Target, a bacterial YafQ family toxin from a type II toxin-antitoxin system: MRKVKSGSQFRKDLKRYKNDTTKLEKLYDIVGFLERCEDIPKEFKPHMLSGNYAGHMECHVENDFLLIWIDDEVVKLVRLGSHSELFGKKKKR

Starting nanobody (VHH), numbered sequentially rather than by an antibody scheme: EVQLVESGGGVVQPGGSLRLSCAASGFVFEISRMEWVRQAPGKGPEWVSSISGNSLRILYADSVKGRFTISRDNSKNTLYLQMNSLRPEDTALYYCARGIPRYRRGGILGIDYSSQGTLVTVSS

This is the structural model for those sequences.
Amino acid sequence: MRKVKSGSQFRKDLKRYKNDTTKLEKLYDIVGFLERCEDIPKEFKPHMLSGNYAGHMECHVENDFLLIWIDDEVVKLVRLGSHSELFGKKKKR
Amino acid sequence: EVQLVESGGGVVQPGGSLRLSCAASGFVFEISRMEWVRQAPGKGPEWVSSISGNSLRILYADSVKGRFTISRDNSKNTLYLQMNSLRPEDTALYYCARGIPRYRRGGILGIDYSSQGTLVTVSS
Repeated sequence: MRKVKSGSQFRKDLKRYKNDTTKLEKLYDIVGFLERCEDIPKEFKPHMLSGNYAGHMECHVENDFLLIWIDDEVVKLVRLGSHSELFGKKKKR
Repeated sequence: EVQLVESGGGVVQPGGSLRLSCAASGFVFEISRMEWVRQAPGKGPEWVSSISGNSLRILYADSVKGRFTISRDNSKNTLYLQMNSLRPEDTALYYCARGIPRYRRGGILGIDYSSQGTLVTVSS
């Protein structure tokens, strides 16, 4: 297993979803795969980002509920939210 | 490393109360589903209760509903179990555990990590 850390902006993002138990439990499932060094199932569309987030990974916890992380010996959770919250009206991939 | 340390067990008379604590470290506690499990002498493990990271999804075994209350304080990385109206059949080793994510089912009771436990004895 590898260590997973949460960044300060991830923790702020997380507060917006504190009352959405379903989203948070799905997030827990995804973080579990990362911690165990297992592939995230393809249905969550894990992929590498480009542009401002070059070197970061993303997956779709739900269609419009995204997790962004840095995939290293220590996993760093960076952002959490909708496309518009994370990228504004334009998605940079 | 994941660490879970329980405290608060002891000997209590029937009808009494105890509050168990479980201090957690080494993982992102506030998103993790947490569980209480107990094992009575000579029996297999029995799931007691679970609580979601945000405390809004809480489940109890039928045998403890209305008597036990699970809670957590994410600012202190601590899980709690308030046990009221205790009965002799509640006597067991109680341990806290981190729940297995829904996409992975394995092991007994669907738990990922567990602690050593704290003994609760309910007797006159």

The site centred on the target's helical stretch from T21 to R36, where Y28 offered an aromatic surface among the acidic E25, D29 and E35. Target L14, strand residue V4 and the loop at K18 and N19 extended it. All structures and binding effects here were computed, and none was measured. Each trial modified the template, meaning the best design up to that point.

## Trial 1: E30Y

Predicted affinity after E30Y turned out lower. Binder E30 had only grazed target S6, R11 and L14, yet with tyrosine the binder could not be placed reliably. The ring may have been too bulky there.

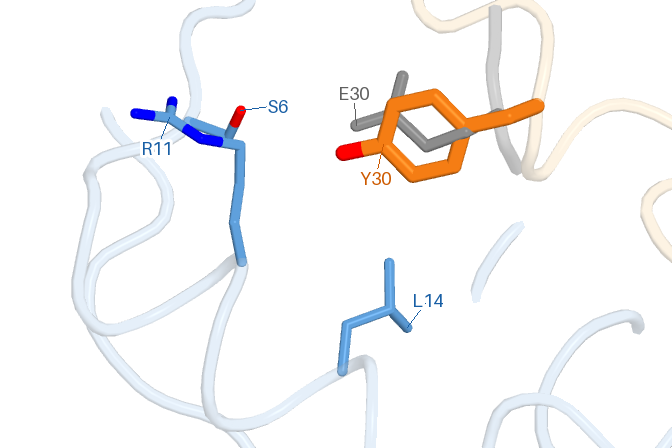
E30Y near target S6, R11 and L14, with the old side chain gray, the new one orange and target residues blue. These views use one predicted model apiece and draw its polar contacts as dashes; the discussion ignores those that don't recur across predictions.

## Trial 2: E30Q+N54L

Given E30Q+N54L, the binder was expected to bind far worse. Its N54 had hydrogen-bonded to target T21 and the K18 backbone while resting against T21 and L24. Leucine's side chain cannot form those bonds, a plausible cost, though there was no dependable model and E30Q may have contributed.

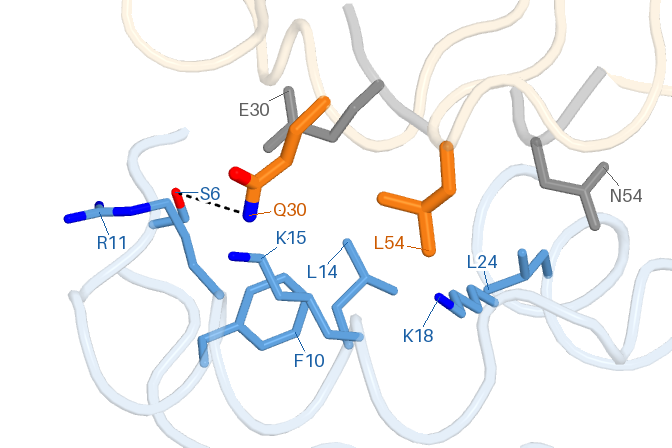
E30Q+N54L with target residues including L14, K18 and L24.

## Trial 3: R98T+G99D

Carrying R98T+G99D, the binder formed a far weaker predicted interaction than the template. Binder R98 had paired with target E35, and the G99 backbone had hydrogen-bonded to target Y28. The new arrangement was uncertain, but removing a positive charge and adding a negative one probably suited this acidic helix poorly.

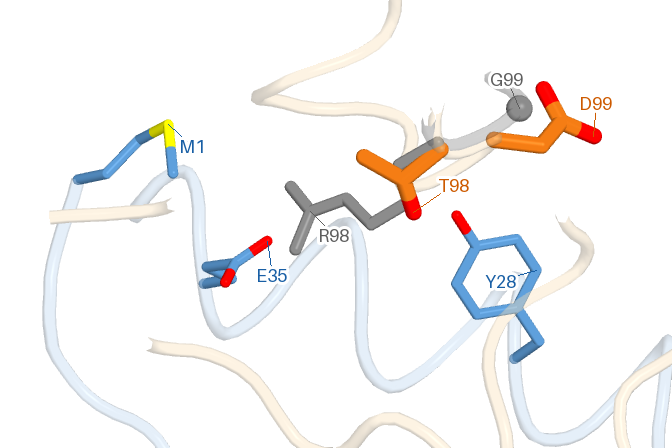
R98T+G99D laid onto the earlier pose, with target M1, Y28 and E35.

## Trial 4: R33L+L56K+Y103R

R33L+L56K+Y103R left the modelled hold about the same and was not kept. Binder positions 33 and 56 still lay against target Y28 and N19, respectively. At 103, a hydrogen bond to target E43 became a salt bridge, so each position retained a partner.

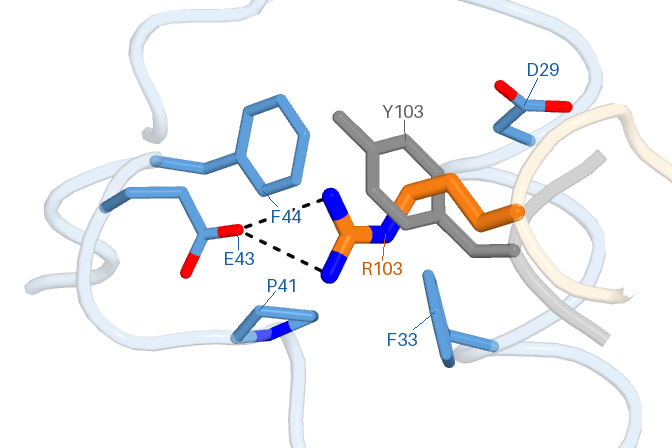
Y103R with target D29, F33, P41, E43 and F44.

## Trial 5: L56G

Computed affinity following L56G was far higher, and this became the template. Binder L56 had leaned on target N19, whereas glycine merely brushed T21. Elsewhere, binder R33 gained a salt bridge to target E25. Glycine's small size or backbone freedom may have let the loop settle more favorably.

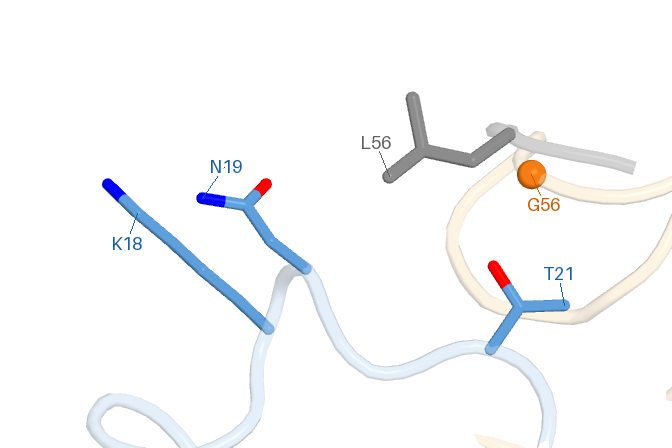
L56G with target K18, N19 and T21.

## Trial 6: R33L+R57K

With R33L+R57K, the binder was predicted to bind worse. Both arginines had formed salt bridges with target E25. L33 kept contact with target Y28, but K57 hardly reached E25, and binder S52 lost it too. Leaving that acid without close partners probably hurt.

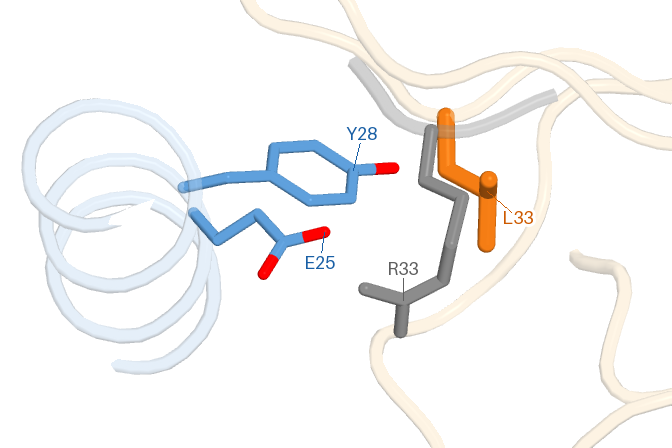
R33L with target E25 and Y28.

## Trial 7: R57K+Y103R

The modelled interaction with R57K+Y103R roughly matched that of the template, which stayed. Binder position 57 again lost its bridge to target E25, while 103 moved from target D29 and F44 to R36. That bridge therefore seemed dispensable with R33 present, unless Y103R offset its loss.

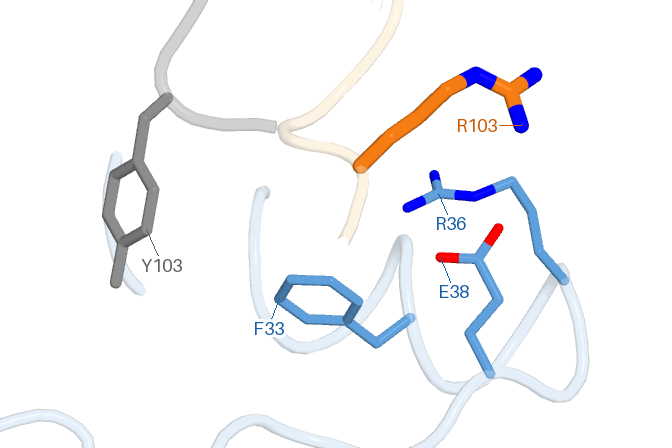
Y103R with target F33, R36 and E38, the old binder laid onto the new pose.

## Trial 8: E30Y+P101K

E30Y+P101K made the predicted hold far looser. Binder E30 had rested on target L14, and P101 on Y28 and D29; the variant had no trustworthy placement. E30Y had already been unfavorable alone, and losing proline's rigidity may have added to the cost.

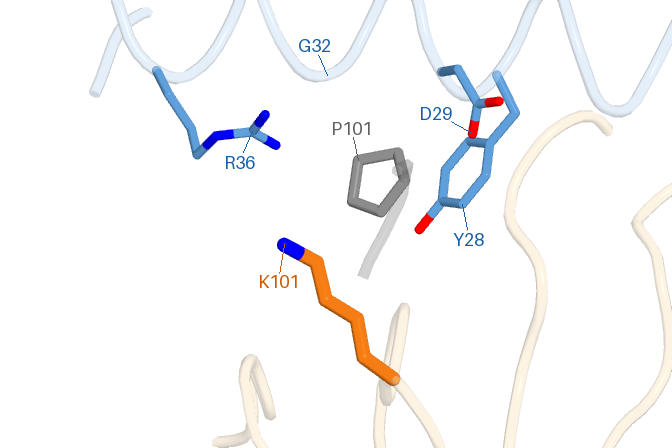
P101K laid onto the earlier pose, with target Y28, D29, G32 and R36.

## Trial 9: G56A

After G56A, predicted affinity came out far lower. Alanine pressed against target T21, while binder R33 lost target E25 and Y28, and binder S52 lost E25. Added packing between binder I31 and target Y28 did not compensate. Even a methyl group apparently disturbed the fit that glycine allowed.

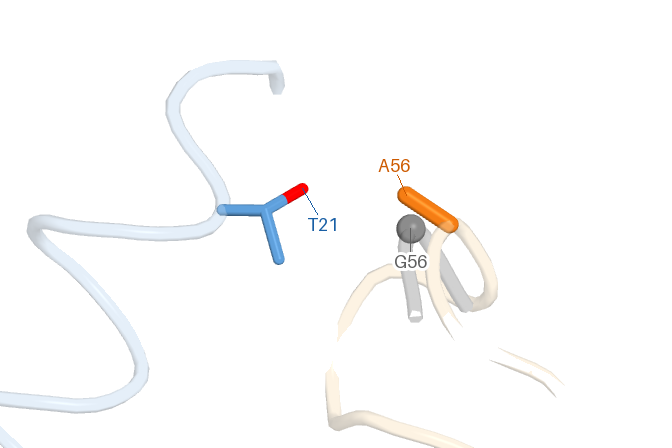
G56A beside target T21.

## Trial 10: S32V+S52R

Given S32V+S52R, the binder was expected to bind much worse. Its serines had sat against target Y28 and E25, respectively. Larger residues may have crowded the helix, but no reliable structure emerged, and neither substitution could be blamed separately.

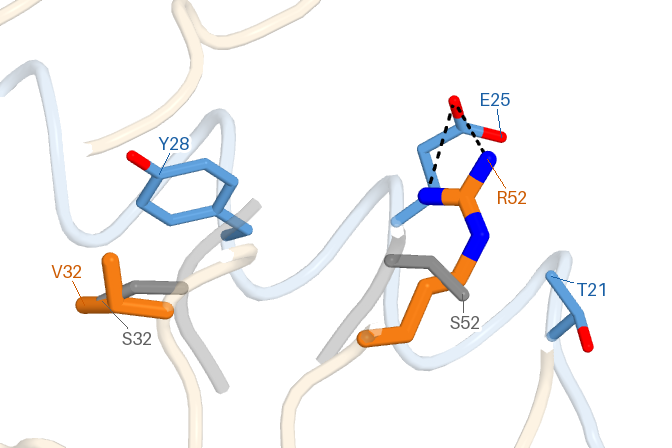
S32V+S52R with target T21, E25 and Y28.

## Trial 11: S32A+G99V

Carrying S32A+G99V, the binder formed a stronger computed interaction and became the template. A32 still lay against target Y28, V99 preserved the backbone hydrogen bond to it, and binder I31 gained packing there. More hydrophobic surroundings for that ring may have outweighed the loss of binder R33's contacts with target E25 and Y28, and of S52's with E25.

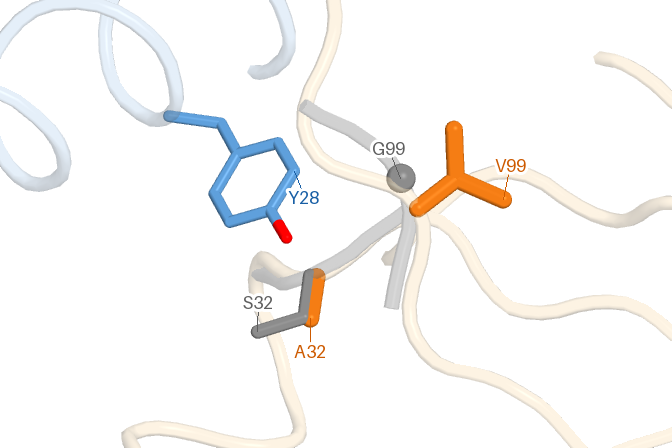
S32A+G99V with target Y28.

## Trial 12: E30Q+I31W+R98K

E30Q+I31W+R98K greatly loosened the modelled hold. Binder I31 had nestled among target L14, Y28 and V31, where tryptophan may not have fitted. E30's contact with target L14 and R98's bridge to target E35 were also at stake, and without a credible pose the cause remained open.

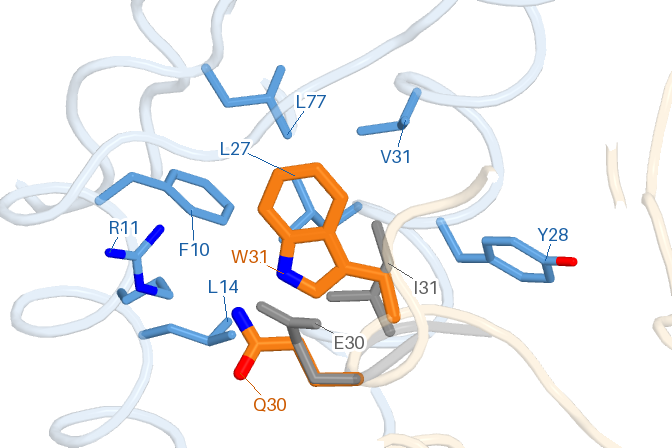
E30Q+I31W laid onto the earlier pose, with target residues including L14, L27, Y28 and V31.

## Trial 13: F27S+R57S+I100F

Predicted affinity following F27S+R57S+I100F was lower. Binder S27 hydrogen-bonded to the target's V4 backbone, and F100 reached M1 and R36. However, the binder shifted, S57 scarcely met target T21, and Y103 lost target F33, P41 and E43. The new contacts apparently did not repay the rearrangement.

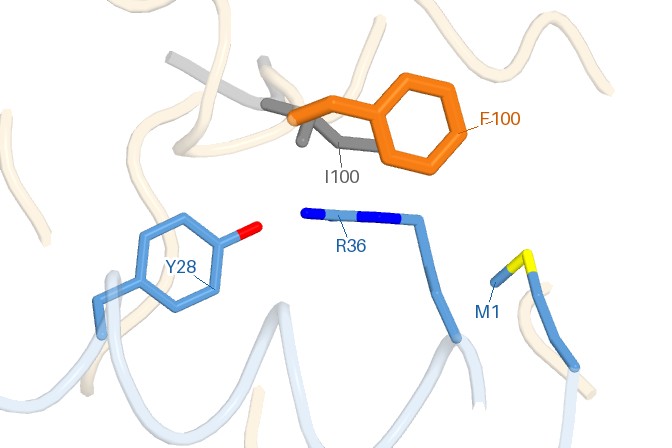
I100F with target M1, Y28 and R36.

## Trial 14: V28I+V99G

With V28I+V99G, the binder was predicted to bind about as well, so the template stayed. Binder I28 skimmed target V4, S6 and L77, where valine had packed against V4. Position 99 kept its hydrogen bond to target Y28, consistent with a backbone contact that needed no side chain.

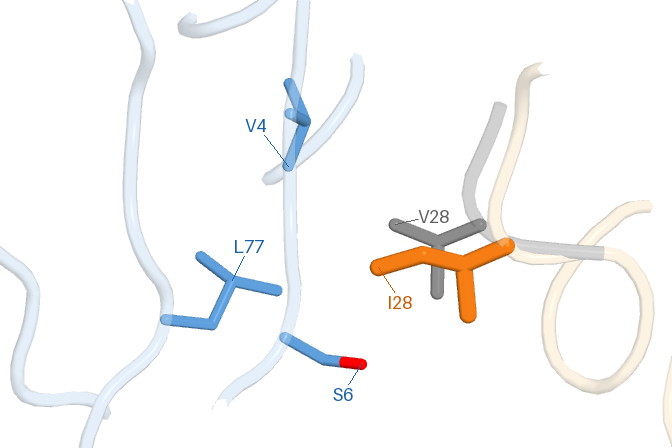
V28I with target V4, S6 and L77.

## Trial 15: V28I+Y103R

The computed interaction with V28I+Y103R was stronger, and both substitutions were carried forward. The local contacts did not explain it: binder I28 only grazed the target's strands, and position 103 exchanged target F33, P41, F44 and E43 for proximity to the like-charged R36. The benefit may have arisen elsewhere, as binder R33 regained target E25 and Y28, and S52 regained E25.

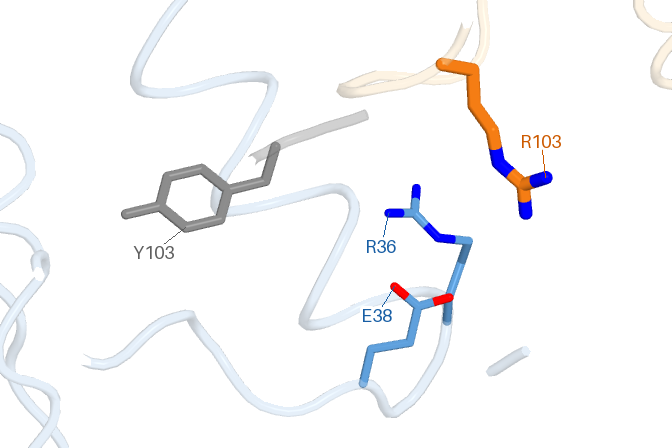
Y103R with target R36 and E38, the old binder laid onto the new pose.

## Trial 16: I31Q+P101S

I31Q+P101S left the predicted hold much looser. Binder I31 had faced target L14, Y28 and V31, and P101 had lain against Y28 and D29. Polar replacements probably matched this largely hydrophobic patch poorly, although the variant's position was too uncertain to tell.

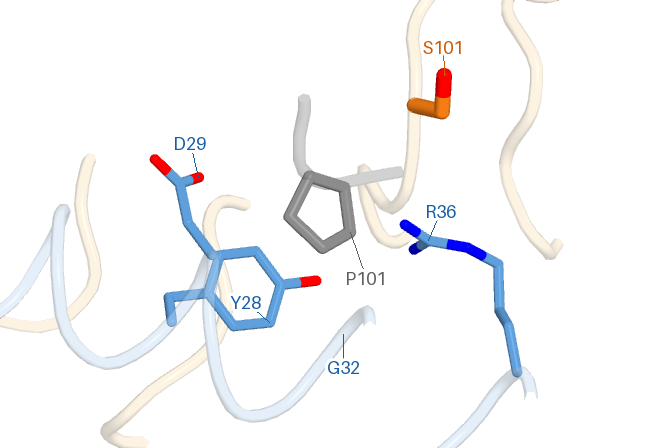
P101S laid onto the earlier pose, with target Y28, D29, G32 and R36.

## Trial 17: I31L+R33Y+I100W

Modelled affinity after I31L+R33Y+I100W turned out higher, and all three were kept. Binder L31 retained target L14 and traded Y28 and V31 for L27. Y33 stayed against target Y28 without arginine's bridge to E25. W100 covered target Y28 and G32, whereas isoleucine had only brushed R36. Lacking a side chain, G32 plausibly left room for the broad ring, though no substitution was tested alone.

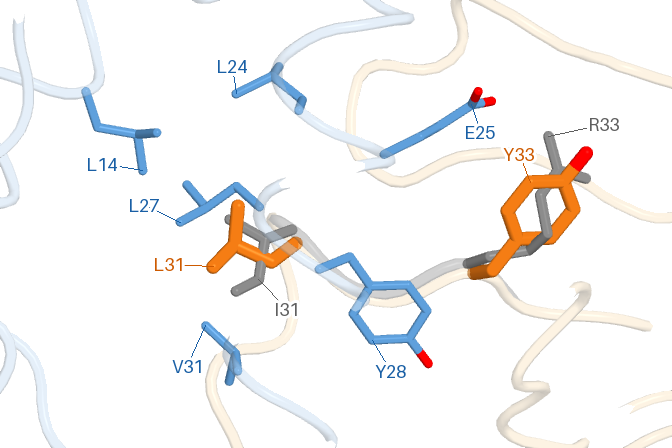
I31L+R33Y with target residues including L14, E25, L27 and Y28.

## The design and its interface

The overall best carried V28I+I31L+S32A+R33Y+L56G+G99V+I100W+Y103R. It had a confidently modelled interface and was predicted to bind far better than the start.

Its sequence: EVQLVESGGGVVQPGGSLRLSCAASGFIFELAYMEWVRQAPGKGPEWVSSISGNSGRILYADSVKGRFTISRDNSKNTLYLQMNSLRPEDTALYYCARVWPRRRRGGILGIDYSSQGTLVTVSS

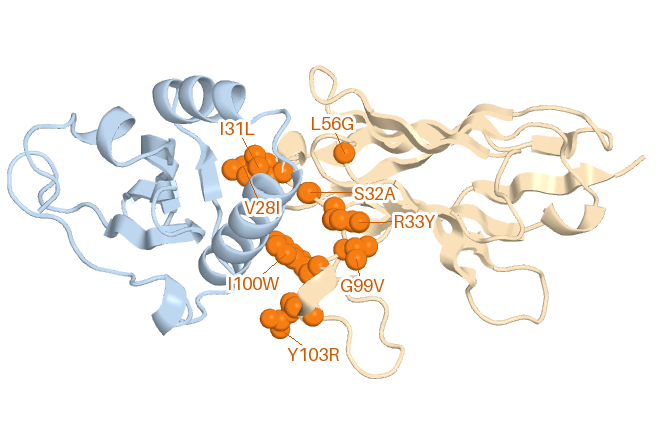
The whole final complex, with the target pale blue, the binder pale orange and side chains differing from the start as orange spheres.

The predictions favored surrounding target Y28 with a small residue at binder position 32, aromatics at 33 and 100, and a backbone hydrogen bond from 99. An aliphatic residue at binder 31 suited target L14. Around this core, the best design retained N54's hydrogen bonds to target K18 and T21, while binder arginines 57, 98, 102 and 103 paired with target E25, E35, D29 and E38, respectively.

The clearest single preference was glycine at binder 56, and tyrosine at 30 was disfavored on its own. Less directly, combined substitutions argued against tryptophan or glutamine at 31, extra bulk at 32 and 52, an acid at 99, replacing N54, R98 or P101, and removing both salt bridges to target E25.